# Side-chain substitutions in a minibinder against a bacterial transglutaminase-like domain-containing protein

The starting design is an 83-residue helical minibinder that lays its second and third helices, and the loop between them, against a bacterial transglutaminase-like domain-containing protein. All structures and outcomes described here are computed predictions, and none has been measured.

Target sequence, possibly a single domain of the protein: MKIAARLAKKLKTPRQVQAYLSRLPYNREKKGETLFSAEAALRRGSLHCLEAALAAAAILEHHGYPPLVMSLESVDDLDHVIYVFQQKGRWGSIALSRDRGLYGRPPRYRSLRDLAWSYFDPYVDKSGRINGYGLANLDDSKADWRASKRNVWKVEQFLIYIKHKKLKSSNARYKKLHRAYKHRGAMPRLSHWW

Starting design: SPTVEELEAMTRRARAEFEAAVEAAKARNGGRFDVDIPAHAEVIATGRAELRRLWKAAPRNPGSPLDRELNGFMELLDRTYDQ

Predicted structure:
Amino acid sequence: MKIAARLAKKLKTPRQVQAYLSRLPYNREKKGETLFSAEAALRRGSLHCLEAALAAAAILEHHGYPPLVMSLESVDDLDHVIYVFQQKGRWGSIALSRDRGLYGRPPRYRSLRDLAWSYFDPYVDKSGRINGYGLANLDDSKADWRASKRNVWKVEQFLIYIKHKKLKSSNARYKKLHRAYKHRGAMPRLSHWW
Amino acid sequence: SPTVEELEAMTRRARAEFEAAVEAAKARNGGRFDVDIPAHAEVIATGRAELRRLWKAAPRNPGSPLDRELNGFMELLDRTYDQ
């Protein structure tokens, strides 16, 4: 039995999946860059942002959720990838990052655009500024993102090639956030975020 | 911005530079490439970074000569990582 299937017996909701993944060590890629499949990443017990999105998708498809992710583009080309889901017509997300403010969101967003905007402020760091978002179904990648024994770089290529909608932000707002980052470091998570 | 022909040449150059770096790493390690060695993992990371930049610059055109070159470089990186 695959690890995602075993976890799906205990983890029934997106919130439970976020809580589980949040307790695992973040994959800091000490031995070079990786892009493990969901099964490989769960077996290793350490995941970076895209690997966490794959794992979330693999677990939640056992509960009828389609394997949807959102790519958040940044001007510095250090993109963030999140798993996205709907409950009662509202969007939420499951995500891991080096920064706690970039984790998942409860299903409170009326649109993908609103969900994407919730990542803008906490994403501002030394060089990052989100300028686009794109929705993708992992099954369109034509990669074995669930269980491949090799790195699934085709998923990364696929996410680079999908259409992204622009997020045009105020330069004044960006400069204020960037100044705050330089002074106080990463923005803390808000209490209603996961 | 680079033309498709320039991107093809850049891709071939990046692949050749990666292959040369792999051979240099092997020469210093008894003919073996091993990603558990930090210097060898850095050769992979450099190649991955170059491929990612080329992907972002390239127009999406499946089956084109550029697409085949990019996929060939991706596959080489994968095989070298798995050695």
């Amino acid at each position: 039995m695959k690890i995602a299937a075993r976890l799906a017996k205990k983890l029934k909701t997106p919130r439970q999946v976020q809580a589980y993944l949040s307790r695992l060590p973040y994959n800091r890629e000490k031995k070079g860059e990786t892009l493990f499949s969901a099964e490989a990443a769960l077996r290793r017990g350490s995941l970076h942002c895209l690997e966490a999105a794959l794992a979330a998708a693999a677990i939640l498809e056992h509960h009828g959720y389609p394997p949807l992710v959102m790519s958040l583009e940044s001007v510095d080309d250090l993109d963030h990838v999140i798993y996205v889901f709907q409950q009662k017509g509202r969007w939420g997300s499951i995500a891991l990052s080096r920064d706690r403010g970039l984790y998942g969101r409860p299903p409170r967003y009326r649109s993908l655009r609103d969900l994407a905007w919730s990542y803008f402020d906490p994403y501002v760091d030394k060089s990052g500024r989100i300028n686009g978002y794109g929705l993708a179904n992992l099954d369109d990648s034509k990669a074995d993102w669930r269980a491949s024994k090799r790195n699934v770089w085709k998923v990364e290529q696929f996410l680079i090639y999908i259409k992204h909608k622009k997020l045009k932000s105020s330069n004044a707002r960006y400069k204020k956030l960037h100044r705050a980052y330089k002074h106080r470091g990463a923005m803390p998570r808000l209490s209603h975020w996961w | 911005s680079p033309t498709v022909e320039e991107l093809e040449a850049m891709t071939r150059r990046a692949r050749a530079e990666f292959e040369a770096a792999v051979e240099a790493a092997k020469a210093r390690n008894g003919g073996r490439f091993d990603v558990d060695i930090p210097a060898h993992a850095e050769v992979i990371a450099t190649g991955r970074a170059e491929l990612r930049r080329l992907w972002k610059a390239a127009p999406r055109n499946p089956g084109s000569p550029l697409d085949r070159e990019l996929n060939g470089f991706m596959e080489l990186l994968d095989r070298t990582y798995d050695q």

From helix 2 of the binder, Arg48 rests on the target's Glu33 and Trp153 and pairs with Glu156, while Arg52 forms salt bridges to both glutamates. Binder Trp55 covers target Glu156, Gln157, Ile160 and Tyr161, and binder Lys56 reaches target Asp77, Asp79 and Ile160. In the loops, binder Asp36 pairs with target Lys31, and binder Arg60 leans on target Tyr161. From helix 3, Asn71 hydrogen-bonds to target Gln157, Met74 and Asp78 meet target Trp153, and Asp82 pairs with target Arg150. Each variant is built on and compared with the template, the best design up to that point.

1. Think of R60N+N71K as a large downgrade to predicted binding. In the template, binder Arg60 lies against target Tyr161 and binder Asn71 hydrogen-bonds to target Gln157. The variant cannot be placed reliably on the target, so its contacts offer no explanation, and neither substitution can be singled out. The starting design remains the template.

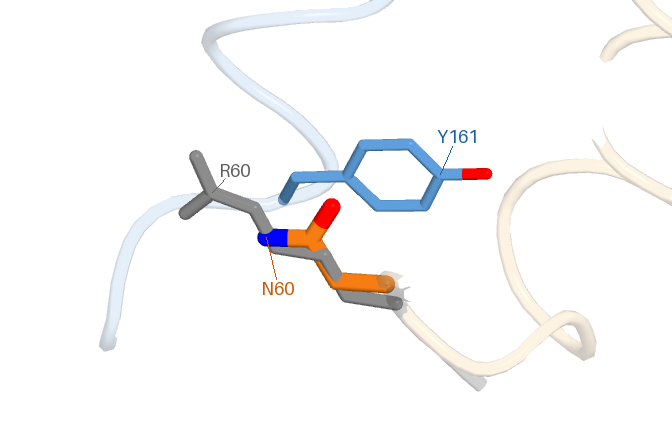
R60N is shown beside target Tyr161, with the old side chain in gray, the new one in orange and the target in blue. The close-ups each come from a single predicted structure, whose polar contacts are dashed; the text goes by what most predictions agree on, which may be fewer bonds.

2. R60N+Y81T is evaluated for its effect on binding, and the prediction is strongly favorable. Binder Asn60 keeps the contact with target Tyr161. Binder Tyr81 only grazes target Glu33, Thr34, Phe36 and Asn151, and threonine makes no lasting contact, while binder Asn71 loses its hydrogen bond to target Gln157. The contacts do not explain the gain, although shedding a bulky, poorly engaged ring may help. Both substitutions enter the template.

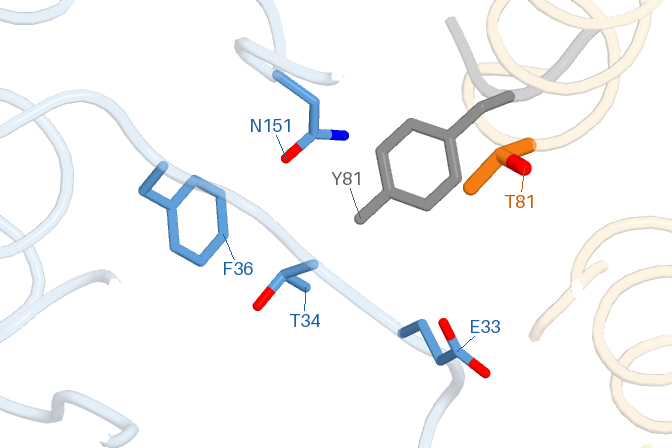
Y81T is shown with target Glu33, Thr34, Phe36 and Asn151.

3. In this model, D78I appears to leave the binder much worse at binding the target. Binder Asp78 forms a salt bridge with target Arg150 and both touches and hydrogen-bonds to target Trp153. The variant has no dependable bound arrangement, plausibly because an isoleucine side chain can supply neither polar interaction.

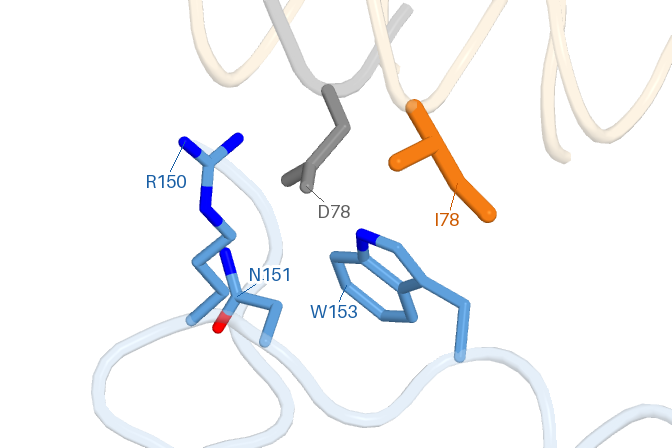
D78I is shown with target Arg150, Asn151 and Trp153.

4. Here is the call for R48Y: predicted binding is sharply down. Binder Arg48 lies against target Trp153 in the template, whereas the variant's placement is uncertain. A flexible, positively charged side chain probably suits this aromatic ring and its acidic surroundings better than a rigid phenol does.

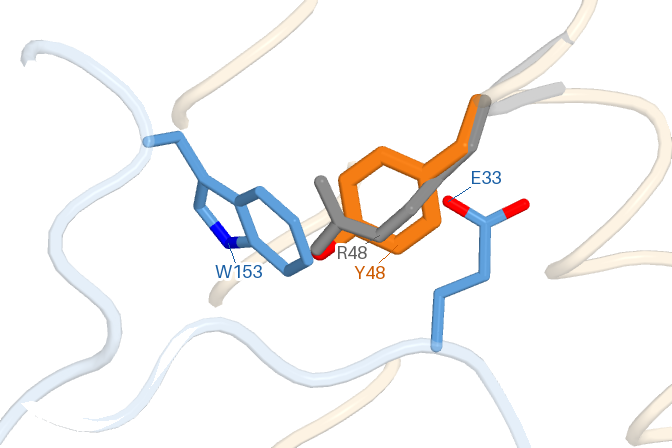
R48Y is overlaid on the template's pose, with target Glu33 and Trp153.

5. Engagement of the target by the D78I+R79D variant is predicted to wane markedly. Binder Ile78 sits against target Arg150 and Trp153 but lacks the aspartate's salt bridge and hydrogen bond. Binder Asp79 pairs with target Arg150, where Arg79 has no stable partner, and binder Arg48 gains a salt bridge to target Glu33. These additions apparently cannot make up for losing Asp78, and the template stands.

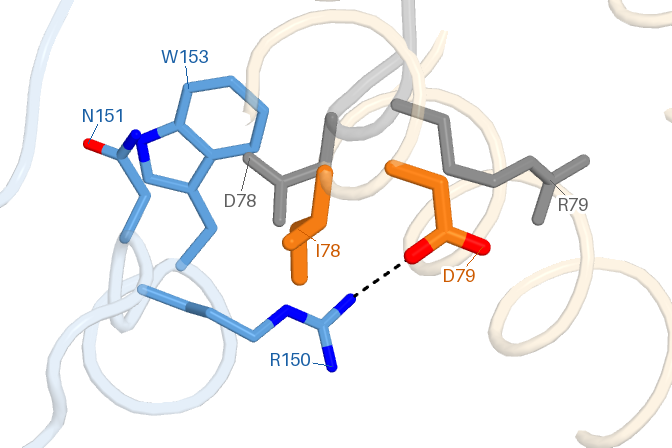
D78I+R79D is shown with target Arg150, Asn151 and Trp153.

6. In this binder, R48I+L70P greatly reduces predicted binding. The template's Arg48 rests on target Trp153, and its Leu70 just brushes target Tyr161. No trustworthy complex emerges for the variant. Isoleucine lacks the arginine's reach and charge, and proline may distort helix 3, so either could be responsible.

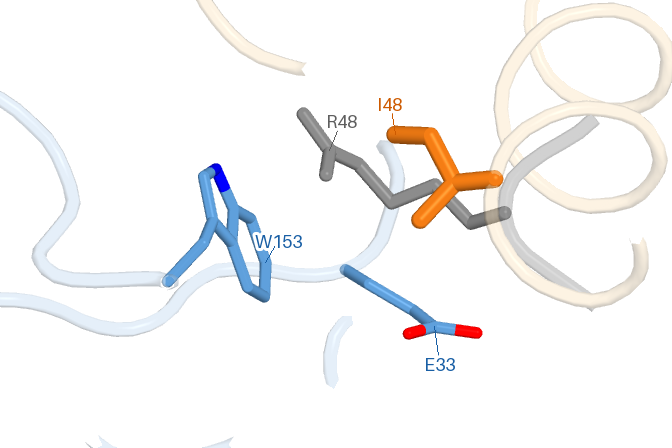
R48I is overlaid on the template's pose, with target Glu33 and Trp153.

7. Think of R48Y+D78L as a severe downgrade to modelled binding. Binder Arg48 and Asp78 both contact target Trp153, and with both replaced the binder finds no clear seat. R48Y is already damaging alone, so leucine's own effect is unresolved, although like isoleucine it cannot form a salt bridge with target Arg150.

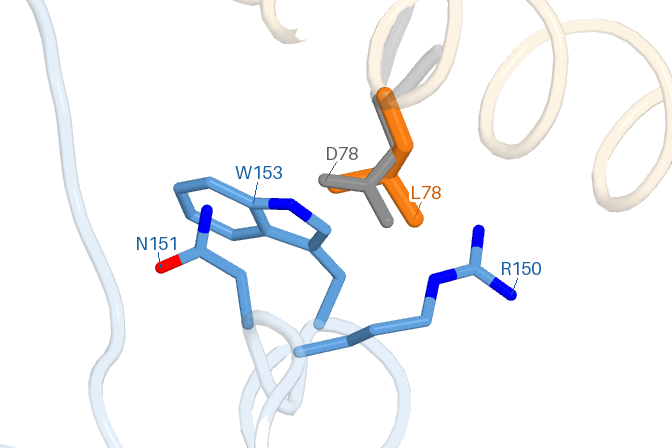
D78L is overlaid on the template's pose, with target Arg150, Asn151 and Trp153.

8. G72A+R79D is evaluated for its effect on binding, and the computed call is favorable. Binder position 72 makes no persistent contact as glycine or alanine, though alanine may steady the helix. At binder position 79, an unengaged arginine gives way to an aspartate that pairs with target Arg150, this time with Asp78 intact. The charge reversal is the more visible explanation, but its share is not isolated. Both substitutions are carried forward.

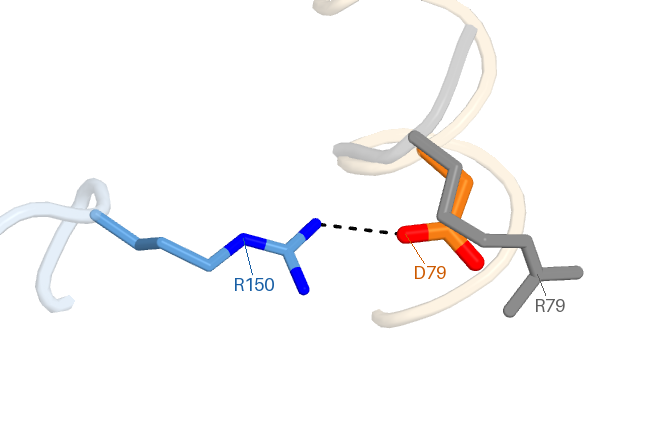
R79D is shown with target Arg150.

9. In this model, D36Y+A58L appears to leave the binder worse at binding the target. Binder Asp36 lightly touches target Lys31, and tyrosine keeps no regular contact. Binder Leu58 settles against target Tyr161, which alanine scarcely reaches. Losing a negative charge near the lysine may outweigh the added packing, or the leucine may itself be unhelpful. Neither is kept.

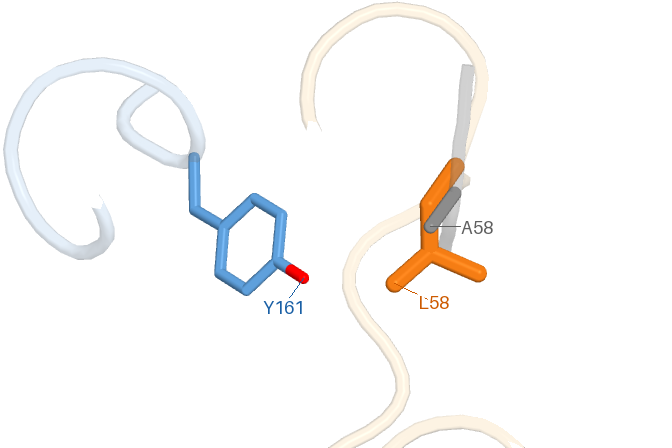
A58L is shown with target Tyr161.

10. Here is the call for R52Y+A58M: computed binding is far down. The template's Arg52 forms salt bridges with target Glu33 and Glu156, while its Ala58 only skims target Tyr161. The variant cannot be positioned with confidence. Removing the positive charge between the glutamates is a likely cause, though methionine may contribute.

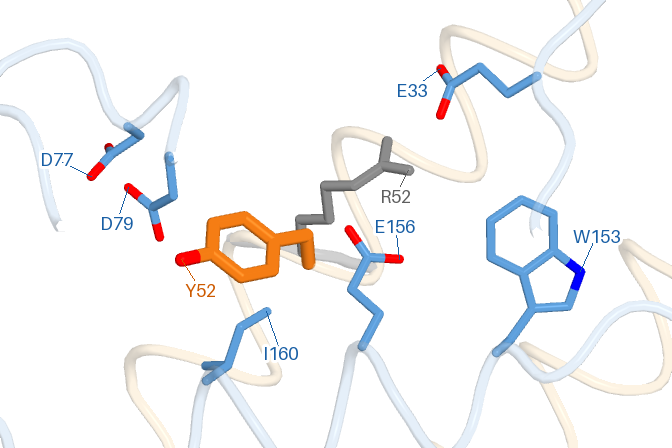
R52Y is overlaid on the template's pose, with target residues including Glu33, Trp153, Glu156 and Ile160.

11. Engagement of the target by the T81Y variant is expected to wane. Binder Thr81 has no consistent contact, whereas the restored tyrosine lies against target Gly32. The extra contact does not explain the loss, but this single reversion suggests that Y81T contributes to the gain in variant 2. Threonine stays.

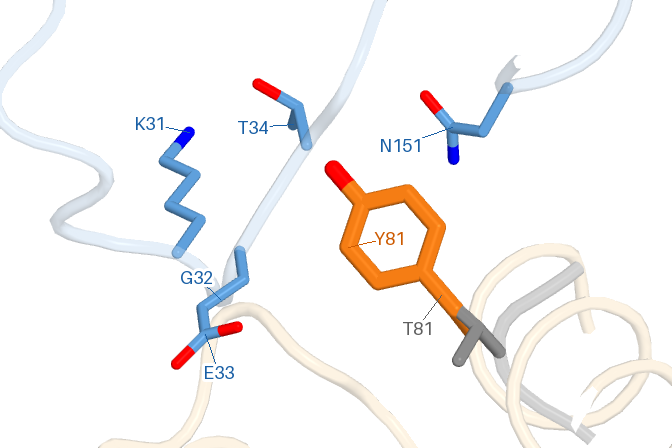
T81Y is shown with target Lys31, Gly32, Glu33, Thr34 and Asn151.

12. In this binder, N60W boosts predicted binding. Binder Asn60 contacts only target Tyr161, while tryptophan spreads across the target's Ser141, Lys154, Gln157, Phe158 and Tyr161. Its broad ring seems to cover a partly aromatic surface that asparagine leaves open. Elsewhere, binder Asp67 gains a salt bridge to target Lys154, and binder Asp78 a hydrogen bond to target Asn151. Salt bridges from binder Lys56 to target Asp79 and from binder Asp82 to target Arg150 are lost. This variant becomes the template.

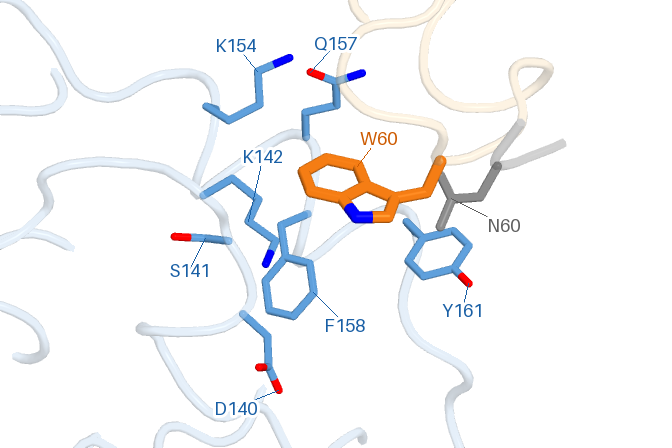
N60W is shown with target residues including Ser141, Lys154, Gln157, Phe158 and Tyr161.

13. In this model, D78I on the Trp60 template appears to leave the binder far worse at binding. The hydrogen bonds from binder Asp78 to target Asn151 and Trp153 give way to packing against target Arg150 and Trp153. Binder Arg48 gains salt bridges to target Glu33 and Glu156, and binder Trp55 a backbone hydrogen bond to target Tyr161, but binder Trp60 loses target Ser141, Lys154 and Gln157. Asp78, which is retained, may therefore help hold the orientation that seats Trp60.

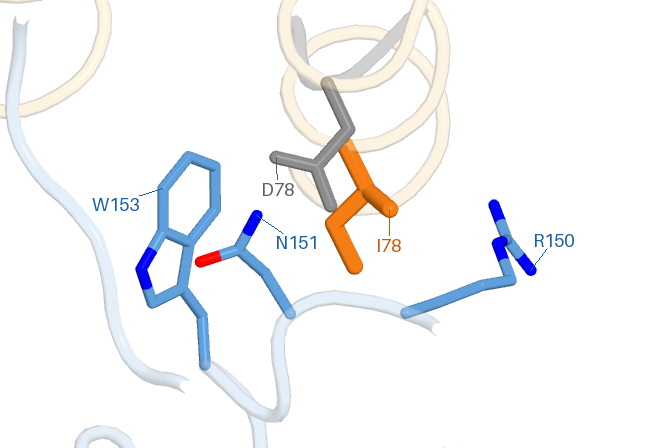
D78I is shown with target Arg150, Asn151 and Trp153.

14. The call for D67L+E75H is that predicted binding is steeply down. The template's Asp67 pairs with target Lys154, and its Glu75 makes only glancing contact with target Arg150. No reliable arrangement is found for the variant. Both substitutions remove negative charge facing basic residues, which may explain the loss without showing which matters more.

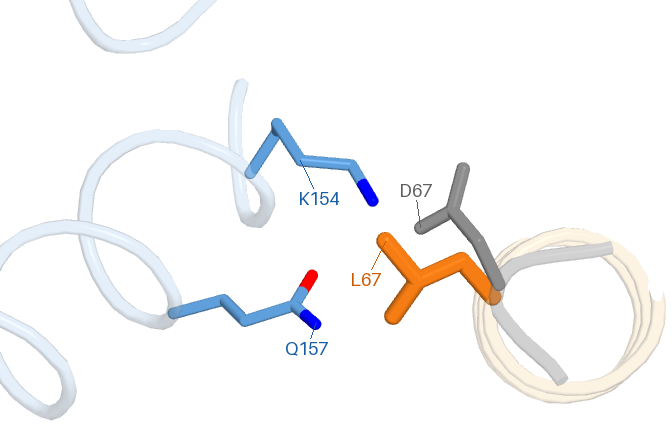
D67L is overlaid on the template's pose, with target Lys154 and Gln157.

15. With T81Y on the Trp60 template, modelled engagement of the target wanes. Binder Tyr81 hydrogen-bonds to the backbone of target Lys31, where threonine has no lasting partner. As in variant 11, the tyrosine adds a contact yet fares worse, for reasons the contacts do not reveal.

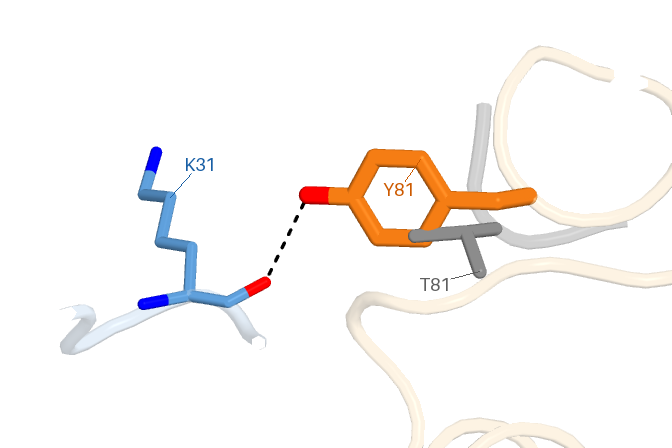
T81Y is shown with target Lys31.

The best design overall is variant 12, which differs from the start by R60W+G72A+R79D+Y81T. It is predicted to bind far better than the starting design, and its interface is modelled with confidence.

Final design: SPTVEELEAMTRRARAEFEAAVEAAKARNGGRFDVDIPAHAEVIATGRAELRRLWKAAPWNPGSPLDRELNAFMELLDDTTDQ

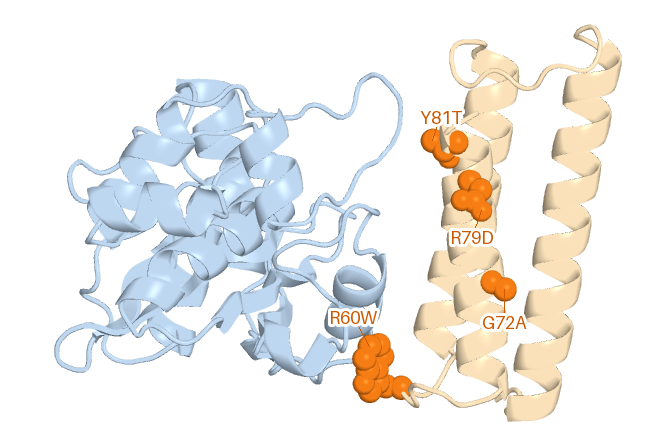
The final complex is shown with the target in pale blue, the binder in pale orange and the side chains that differ from the start as orange spheres.

The predictions favor a binder that covers the target's helical stretch from Trp153 to Tyr161 and matches the charges on either side. Binder Trp55, Lys56 and Met74 supply packing, although none is varied here, and tryptophan at position 60 outperforms asparagine against target Phe158, Tyr161 and their neighbors. On the acidic side, around target Glu33 and Glu156, the predictions favor arginine at binder position 48 and probably at 52. On the basic side they favor aspartates: most clearly binder Asp78, which hydrogen-bonds to target Asn151 and Trp153, and, on the evidence of paired substitutions, binder Asp79 opposite target Arg150 and binder Asp67 opposite target Lys154.

The clearest choices to avoid in the binder are isoleucine at 78 and tyrosine at 48 or 81, with the smaller threonine preferred at 81. Lys71, Pro70, Tyr36, His75 and larger residues at 58 appear only in unfavorable pairs and warrant caution. Above all, the predictions favor preserving the polar anchors around target Trp153, since the contacts gained in these variants do not compensate for their loss.